Scientist: The target is the bacterial small ribosomal subunit protein uS15: MSLNSADKATIVKEYQRSDKDTGSPEVQVSIITSRIKYLTEHFKEHKKDFHSRRGLQELVNKRRKLLKYLKRTNEARYQTLIQSLELRDSY

The starting binder is this nanobody: QVQLVETGGGLVQPGGSLRLSCTASGFTFSSKGMTWYRQAPGKQRELVAVIGSSDDRTNYTDSVRGRFTISRDNTKNMVYLQMNSLKPEDTAVYYCNVIGSDSWGQGTQVTVSS

How does it sit?

Colleague: All structures and binding effects here are computed predictions, not measurements. Numbering runs sequentially along each chain. The binder spans two target patches. At the helix end and loop from K13 to R17, binder K32 and S53 make hydrogen bonds, I99 lies against Y15, and R57 and D102 form salt bridges with E14 and R17. Binder Y37, L47, V50 and N59 cover the target helix from A76 to S84.

Scientist: The first step is G52P with R57P. Binder G52 grazes target E14, while R57 pairs with that glutamate and hydrogen-bonds to Y15 and S84. What is the impact on binding?

Colleague: Predicted binding strength drops sharply, with no reliable pose. Proline cannot make arginine's polar contacts, and two prolines may distort CDR2. We keep the starting design.

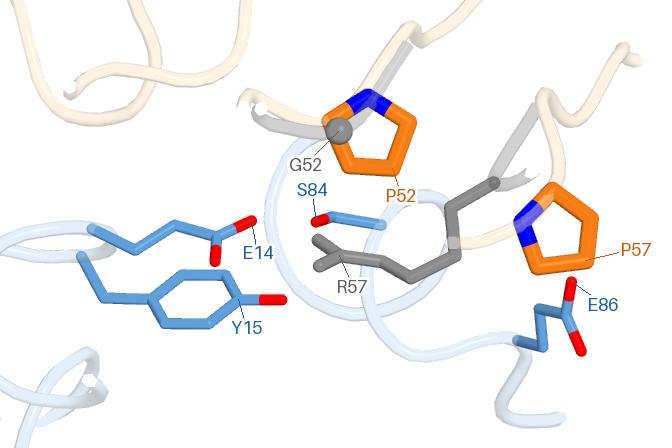
G52P and R57P near target E14, Y15, S84 and E86, with old side chains gray, new ones orange and target residues blue. Each close-up shows one of several predicted models, with close polar atoms joined by dashes; the text follows the consensus of the predictions, so the two can differ.

Scientist: Take G33D, G100A and D102G. G33 brushes target E14, G100's backbone bonds to R17, and D102 pairs with R17. Are they likely to strengthen binding?

Colleague: No, they probably weaken it greatly, and the placement becomes uncertain. Removing a salt bridge while putting an acid near E14 could both cost.

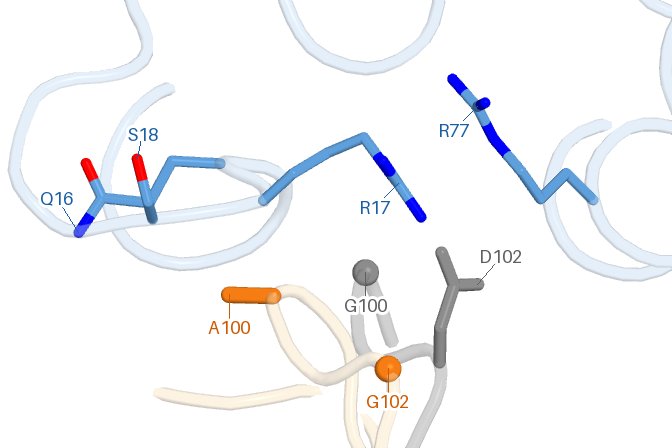
G100A and D102G near target R17 and R77, overlaid on the earlier pose.

Scientist: How would S31A with G52I change the interaction? S31 rests against target K13, and G52 hardly reaches E14.

Colleague: They are predicted to strengthen it, giving a new best design so far. A31 only skims K13 and E14, but I52 packs against target S84. Binder G33 and S53 gain hydrogen bonds to E14, while R57 leaves E14 and Y15 for E86. Added packing and this rearrangement may help, though neither mutation is isolated.

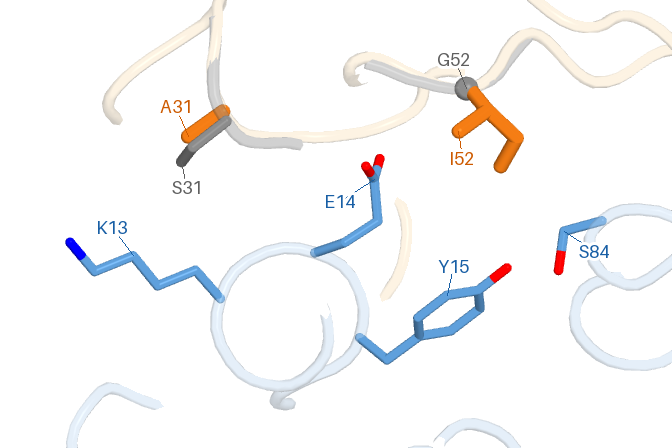
S31A and G52I near target K13, E14 and S84.

Scientist: On that design, classify K32L with G100S. K32, in CDR1, lies against target E14 and bonds to the backbone of E14 and Q16. G100, in CDR3, now just grazes Q16 and R17.

Colleague: Strongly affinity-reducing, by prediction. S100 bonds to target Y15 and R17, but L32 merely leans on K13, and binder Y37 and L47 lose A76 and Q79. Leucine lacks the amine that can donate to backbone carbonyls, a plausible cost.

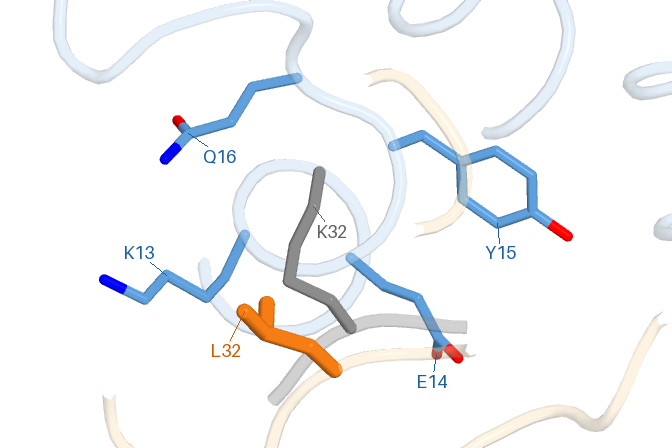
K32L beside target K13, E14 and Q16.

Scientist: What do S54N and G100Q do to binding strength? S54 brushes target E14, and G100 brushes Q16 and R17.

Colleague: It falls steeply in the prediction. N54 finds no lasting partner. Q100 reaches target Y15, E26 and R17, but binder Y37 loses its bond to A76. The longer side chain may shift the binder on the other patch.

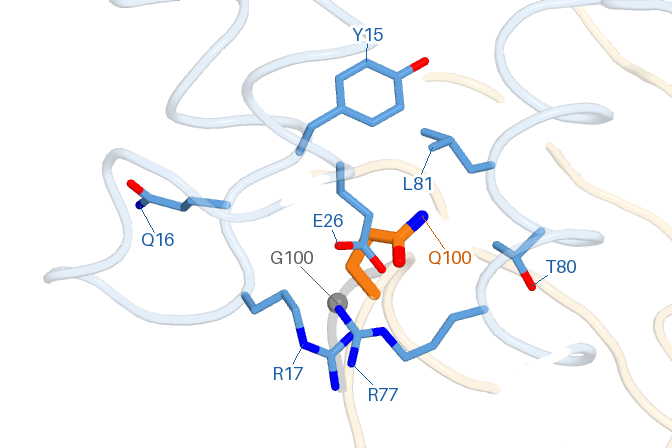
G100Q among target Y15, R17 and E26.

Scientist: Is I99P with G100S likely to help? I99 sits against target Y15 and T80, beside the lightly touching G100.

Colleague: No, binding is probably much weaker, and no trustworthy pose emerges. Proline may bend CDR3 and give up packing between the patches.

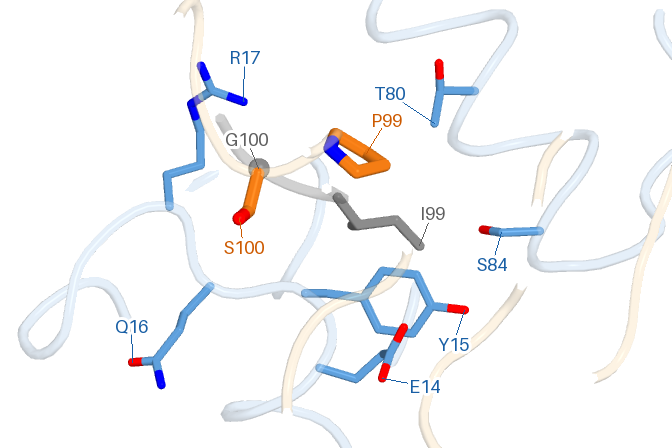
I99P and G100S near target Y15, R17 and T80.

Scientist: How would I52Y and R57Y affect things? I52 contacts target S84, while R57 bonds to that residue's backbone and pairs with E86.

Colleague: They would weaken predicted binding considerably, leaving the pose unresolved. Tyrosine cannot keep the salt bridge, and two rings may crowd CDR2.

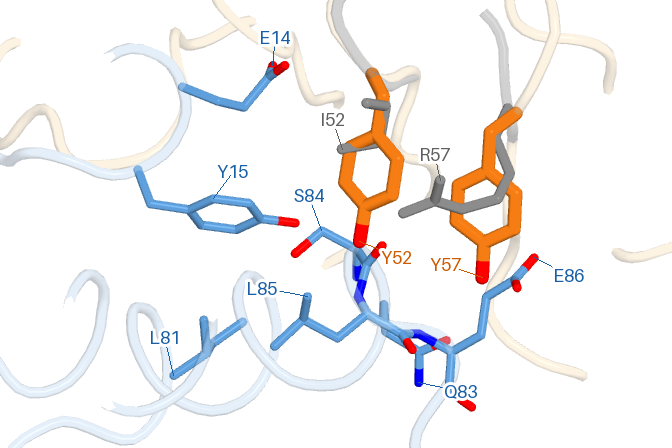
I52Y and R57Y near target S84 and E86, overlaid on the earlier pose.

Scientist: Where do you class I99Y with G100A? They replace I99's packing against target Y15 and T80, and G100's faint touch on Q16 and R17.

Colleague: As affinity-reducing in the model. Y99 extends to target E26 and S84, and A100 meets R17, but binder Y37 and L47 lose A76 and Q79. Gains at CDR3 may come at the framework's expense.

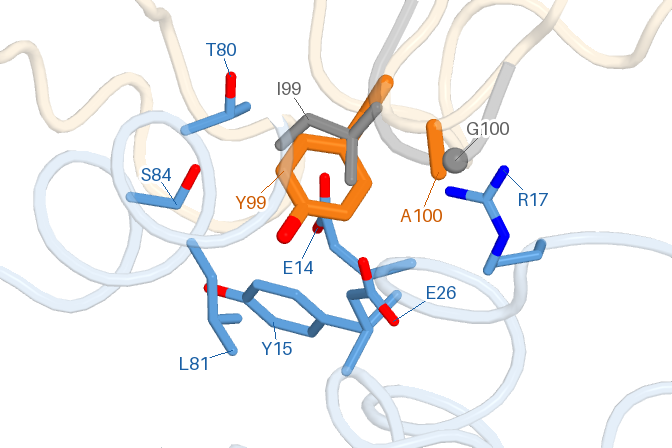
I99Y and G100A near target Y15, R17, E26 and T80.

Scientist: What is the effect of S53Y, S54N and I99Y? S53 bonds to target E14 through backbone and side chain, S54 skims E14, and I99 contacts Y15 and T80.

Colleague: Predicted binding decreases greatly, with no dependable placement. Y99 still had a pose in the previous step, so I suspect the CDR2 changes, perhaps losing the small hydroxyl side chain at E14.

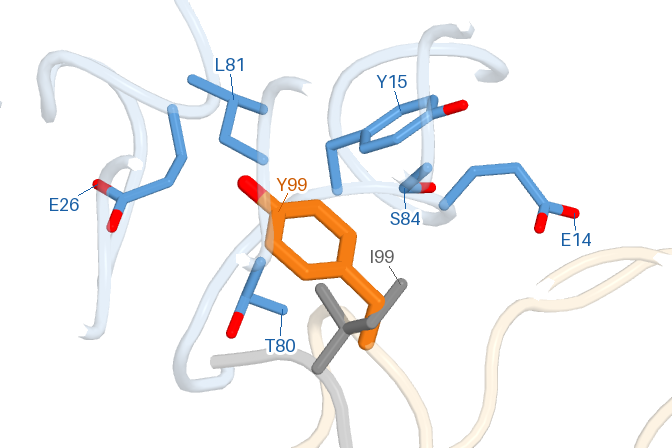
I99Y near target Y15, E26 and T80.

Scientist: Are V50L and N59L likely to tighten binding? V50 lies against target Q83 and S84, and N59 hydrogen-bonds to Q83.

Colleague: No, they probably loosen it a great deal. L50 keeps the same neighbors, L59 rests on target E86, and binder L47 loses Q79. Leucine's side chain cannot hydrogen-bond to Q83, which may explain part of it.

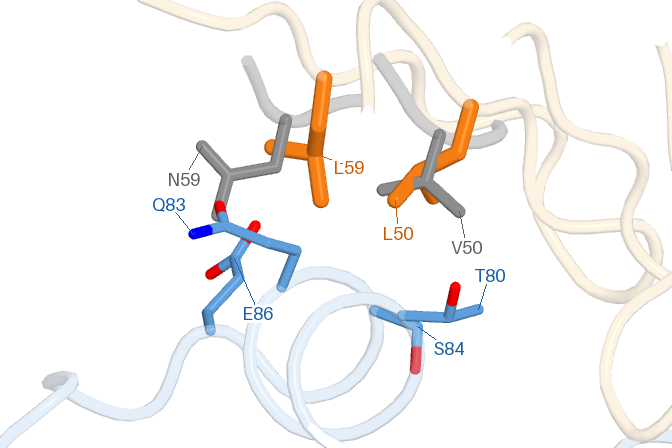
V50L and N59L near target Q83, S84 and E86.

Scientist: How would K32R, I52K and S54A alter the interaction? K32 holds the target backbone at E14 and Q16, I52 touches S84, and S54 grazes E14.

Colleague: They are expected to weaken it. R32 bonds to the backbone of K13 and Q16 instead, K52 adds contacts with E14 and Y15, and A54 has no stable contact. Binder R57 loses its S84 bond. Keeping a positive charge at 32 may not suffice if the geometry changes.

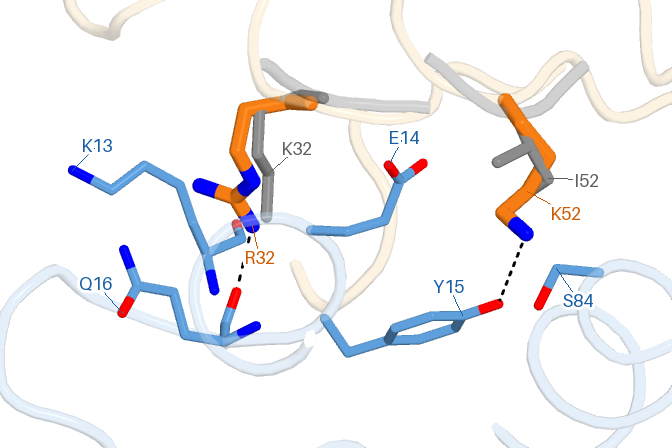
K32R and I52K near target K13, E14, Y15 and Q16.

Scientist: Classify V50P, I99F and G100S together. V50 contacts target Q83 and S84, I99 contacts Y15 and T80, and G100 hardly meets Q16 and R17.

Colleague: Affinity-enhancing, as modelled, and this becomes the best design so far. P50 keeps valine's partners, while F99 spans target E14, Y15, T80 and S84. S100 bonds to Y15's backbone and to R17, and touches E26. Binder T35 gains T80, though I52's packing on S84 fades. The ring plausibly fills the space between the patches. G100S also appeared in two losing steps, so its company seems to matter.

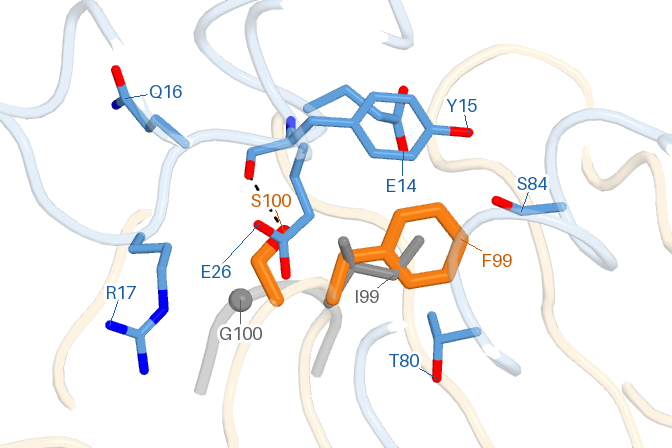
I99F and G100S among target E14, Y15, R17 and T80.

Scientist: From there, what is the impact of K32H and N59S? K32 still bonds to the target backbone at E14 and Q16. N59 bonds to Q83 and lies against Q83 and E86.

Colleague: Computed binding strength decreases. H32 rests against K13 and Q16 without those bonds, S59 keeps Q83 but not E86, and binder Y37 loses A76. The shorter side chains may lack the reach.

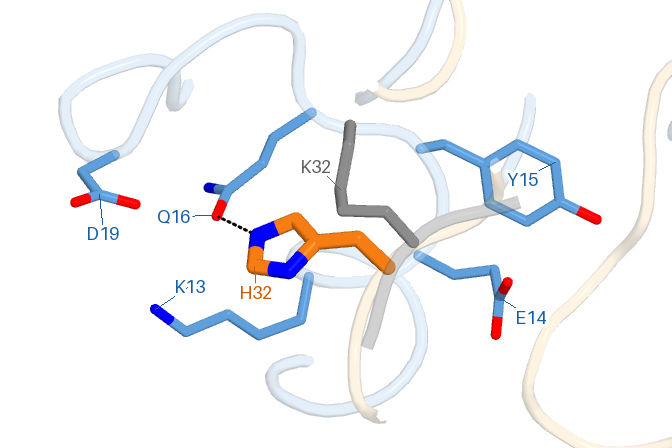
K32H near target K13, E14 and Q16.

Scientist: Is T35V with S101R likely to strengthen binding? T35, in CDR1, packs against target T80, and S101, in CDR3, brushes R77.

Colleague: Yes, likely, and both carry forward in the new best design so far. V35 stays on T80, and R101 still only brushes R77. Binder Y37 and L47 add contacts with T80, and D102 packs against target N74. Swapping a hydroxyl for a methyl may suit the packing around T80, but the mutations' shares are unknown.

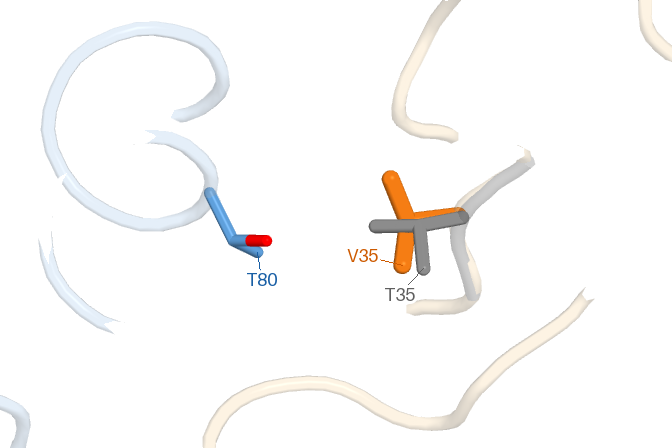
T35V beside target T80.

Scientist: How would K32Y, D56S and S100D change that? K32 bonds to target E14 and Q16, D56 has no regular partner, and S100 bonds to Y15 and R17 while touching E26.

Colleague: They would weaken it severely in the prediction, with no credible pose. Lysine's bonds are at risk again, and D100 could be repelled by E26.

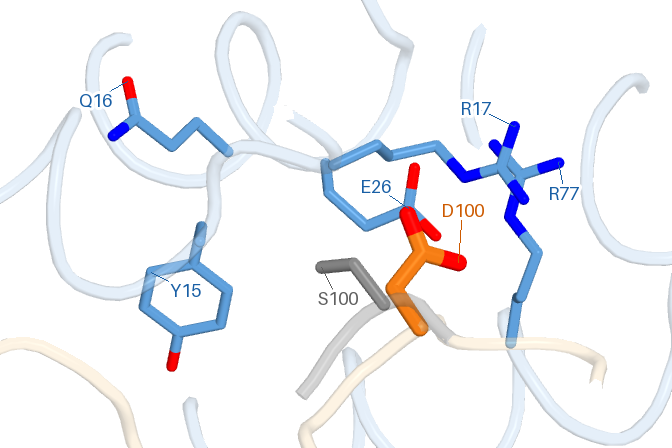
S100D near target Y15, R17 and E26, overlaid on the earlier pose.

Scientist: How do you classify S54P with R57Y? S54 skims target E14, and R57 has its salt bridge to E86.

Colleague: As strongly affinity-reducing, by prediction, and the pose is uncertain. Every replacement of R57 has coincided with this, suggesting its charge matters, although proline could also strain the loop.

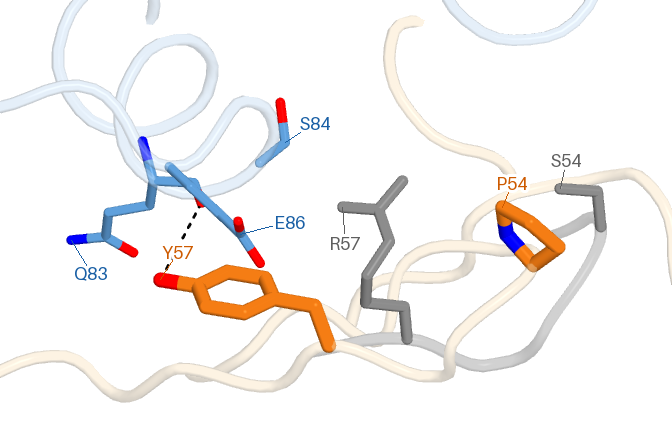
S54P and R57Y, with target Q83, S84 and E86.

Scientist: What about the impact of A31S and P50V, which restore starting residues? A31 grazes target K13 and E14, and P50 lies against Q83 and S84.

Colleague: Predicted binding strength falls sharply. S31 rests on K13 and V50 keeps proline's neighbors, but binder Y37 loses its bonds to the backbone of A76 and T80, and R57 loses its salt bridge. At least one of A31 and P50 seems to help seat the rest of the binder.

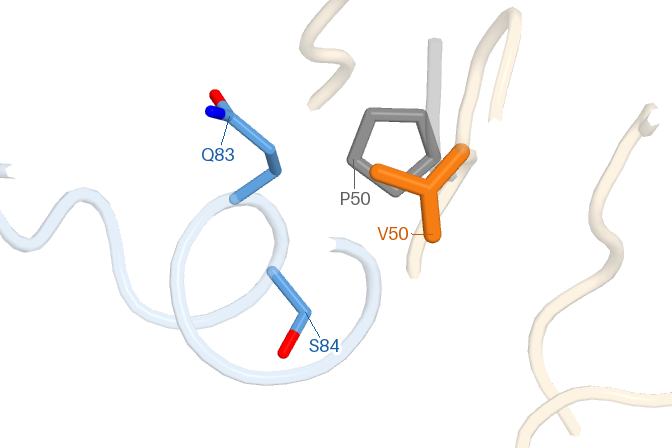
P50V beside target Q83 and S84.

Scientist: Are I52H and S100Q likely to improve binding? I52 now only brushes target E14, Y15 and S84. S100 bonds to Y15 and R17 and touches E26.

Colleague: No, they probably weaken it substantially. H52 bonds to E14 and S84, and Q100 keeps the Y15 bond but not the one to R17. Binder K32 and G33 lose their E14 bonds, and V35 leaves T80. The new side chains may displace better contacts than they create.

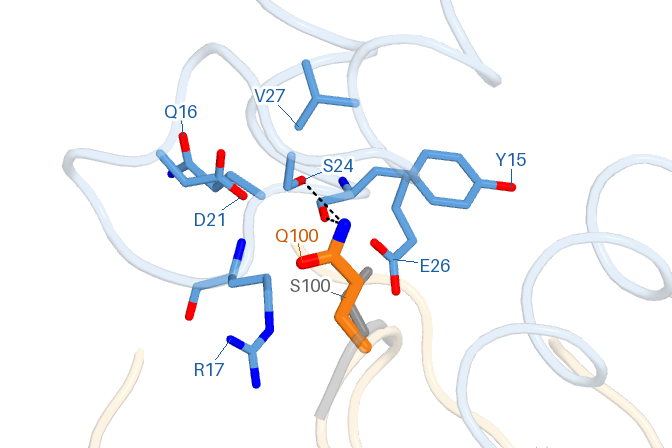
S100Q near target Y15, R17 and E26.

Scientist: How would S54N with T58I change the interaction? S54 just touches target E14, and T58 just touches E86.

Colleague: They are predicted to weaken it greatly, with no convincing pose. Such faint contacts don't explain that. Every variant at 54 has lost, always alongside other mutations, so loop shape is only a guess.

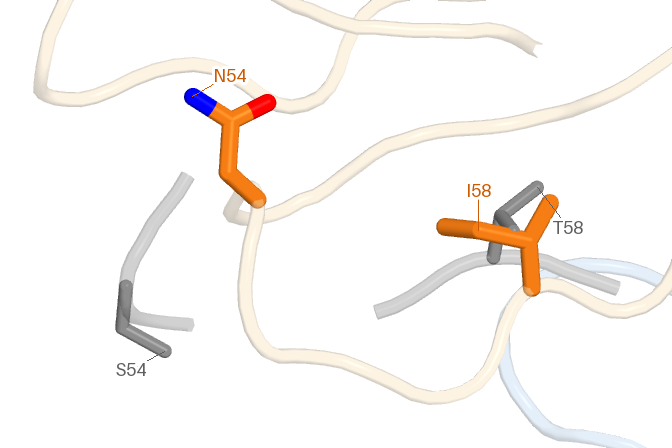
S54N and T58I overlaid on the earlier pose, with no target residue close enough to draw.

Scientist: Which design is best overall, and what does this target want?

Colleague: The best carries S31A, T35V, V50P, G52I, I99F, G100S and S101R. It is predicted to bind far better than the start, with a confidently modelled interface: QVQLVETGGGLVQPGGSLRLSCTASGFTFSAKGMVWYRQAPGKQRELVAPIISSDDRTNYTDSVRGRFTISRDNTKNMVYLQMNSLKPEDTAVYYCNVFSRDSWGQGTQVTVSS

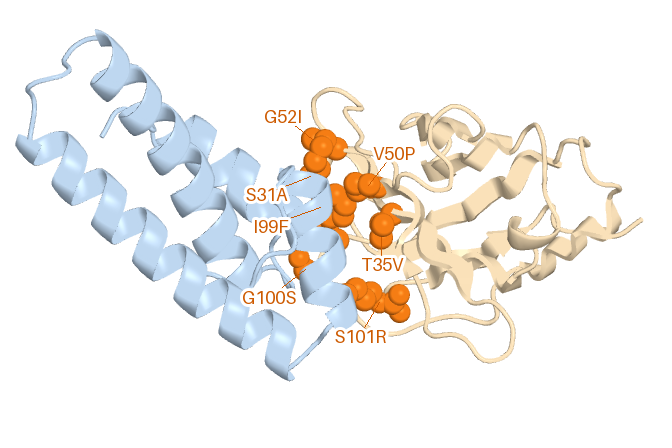
The final complex, with the target pale blue, the binder pale orange and side chains changed from the start as orange spheres.

The predictions favor holding both patches at once. The target's E14 to R17 stretch takes polar partners: binder K32, the G33 backbone, small serines at 53 and 100, and acidic D102 against R17. Between the patches, the favored design has a hydrophobic ring, F99, against Y15 and T80. Along the target's A76 to S84 helix, binder V35, L47 and P50 supply nonpolar packing, while Y37 and N59 supply hydrogen bonds. Positively charged R57 pairs with target E86 just beyond.

The predictions disfavor variants that replace K32 or R57, put glutamine or aspartate at 100, or put proline at 52, 54, 57 or 99, though each came with other mutations. Above all, avoid gaining local contacts at the cost of established ones, such as binder Y37's bond to the backbone of target A76.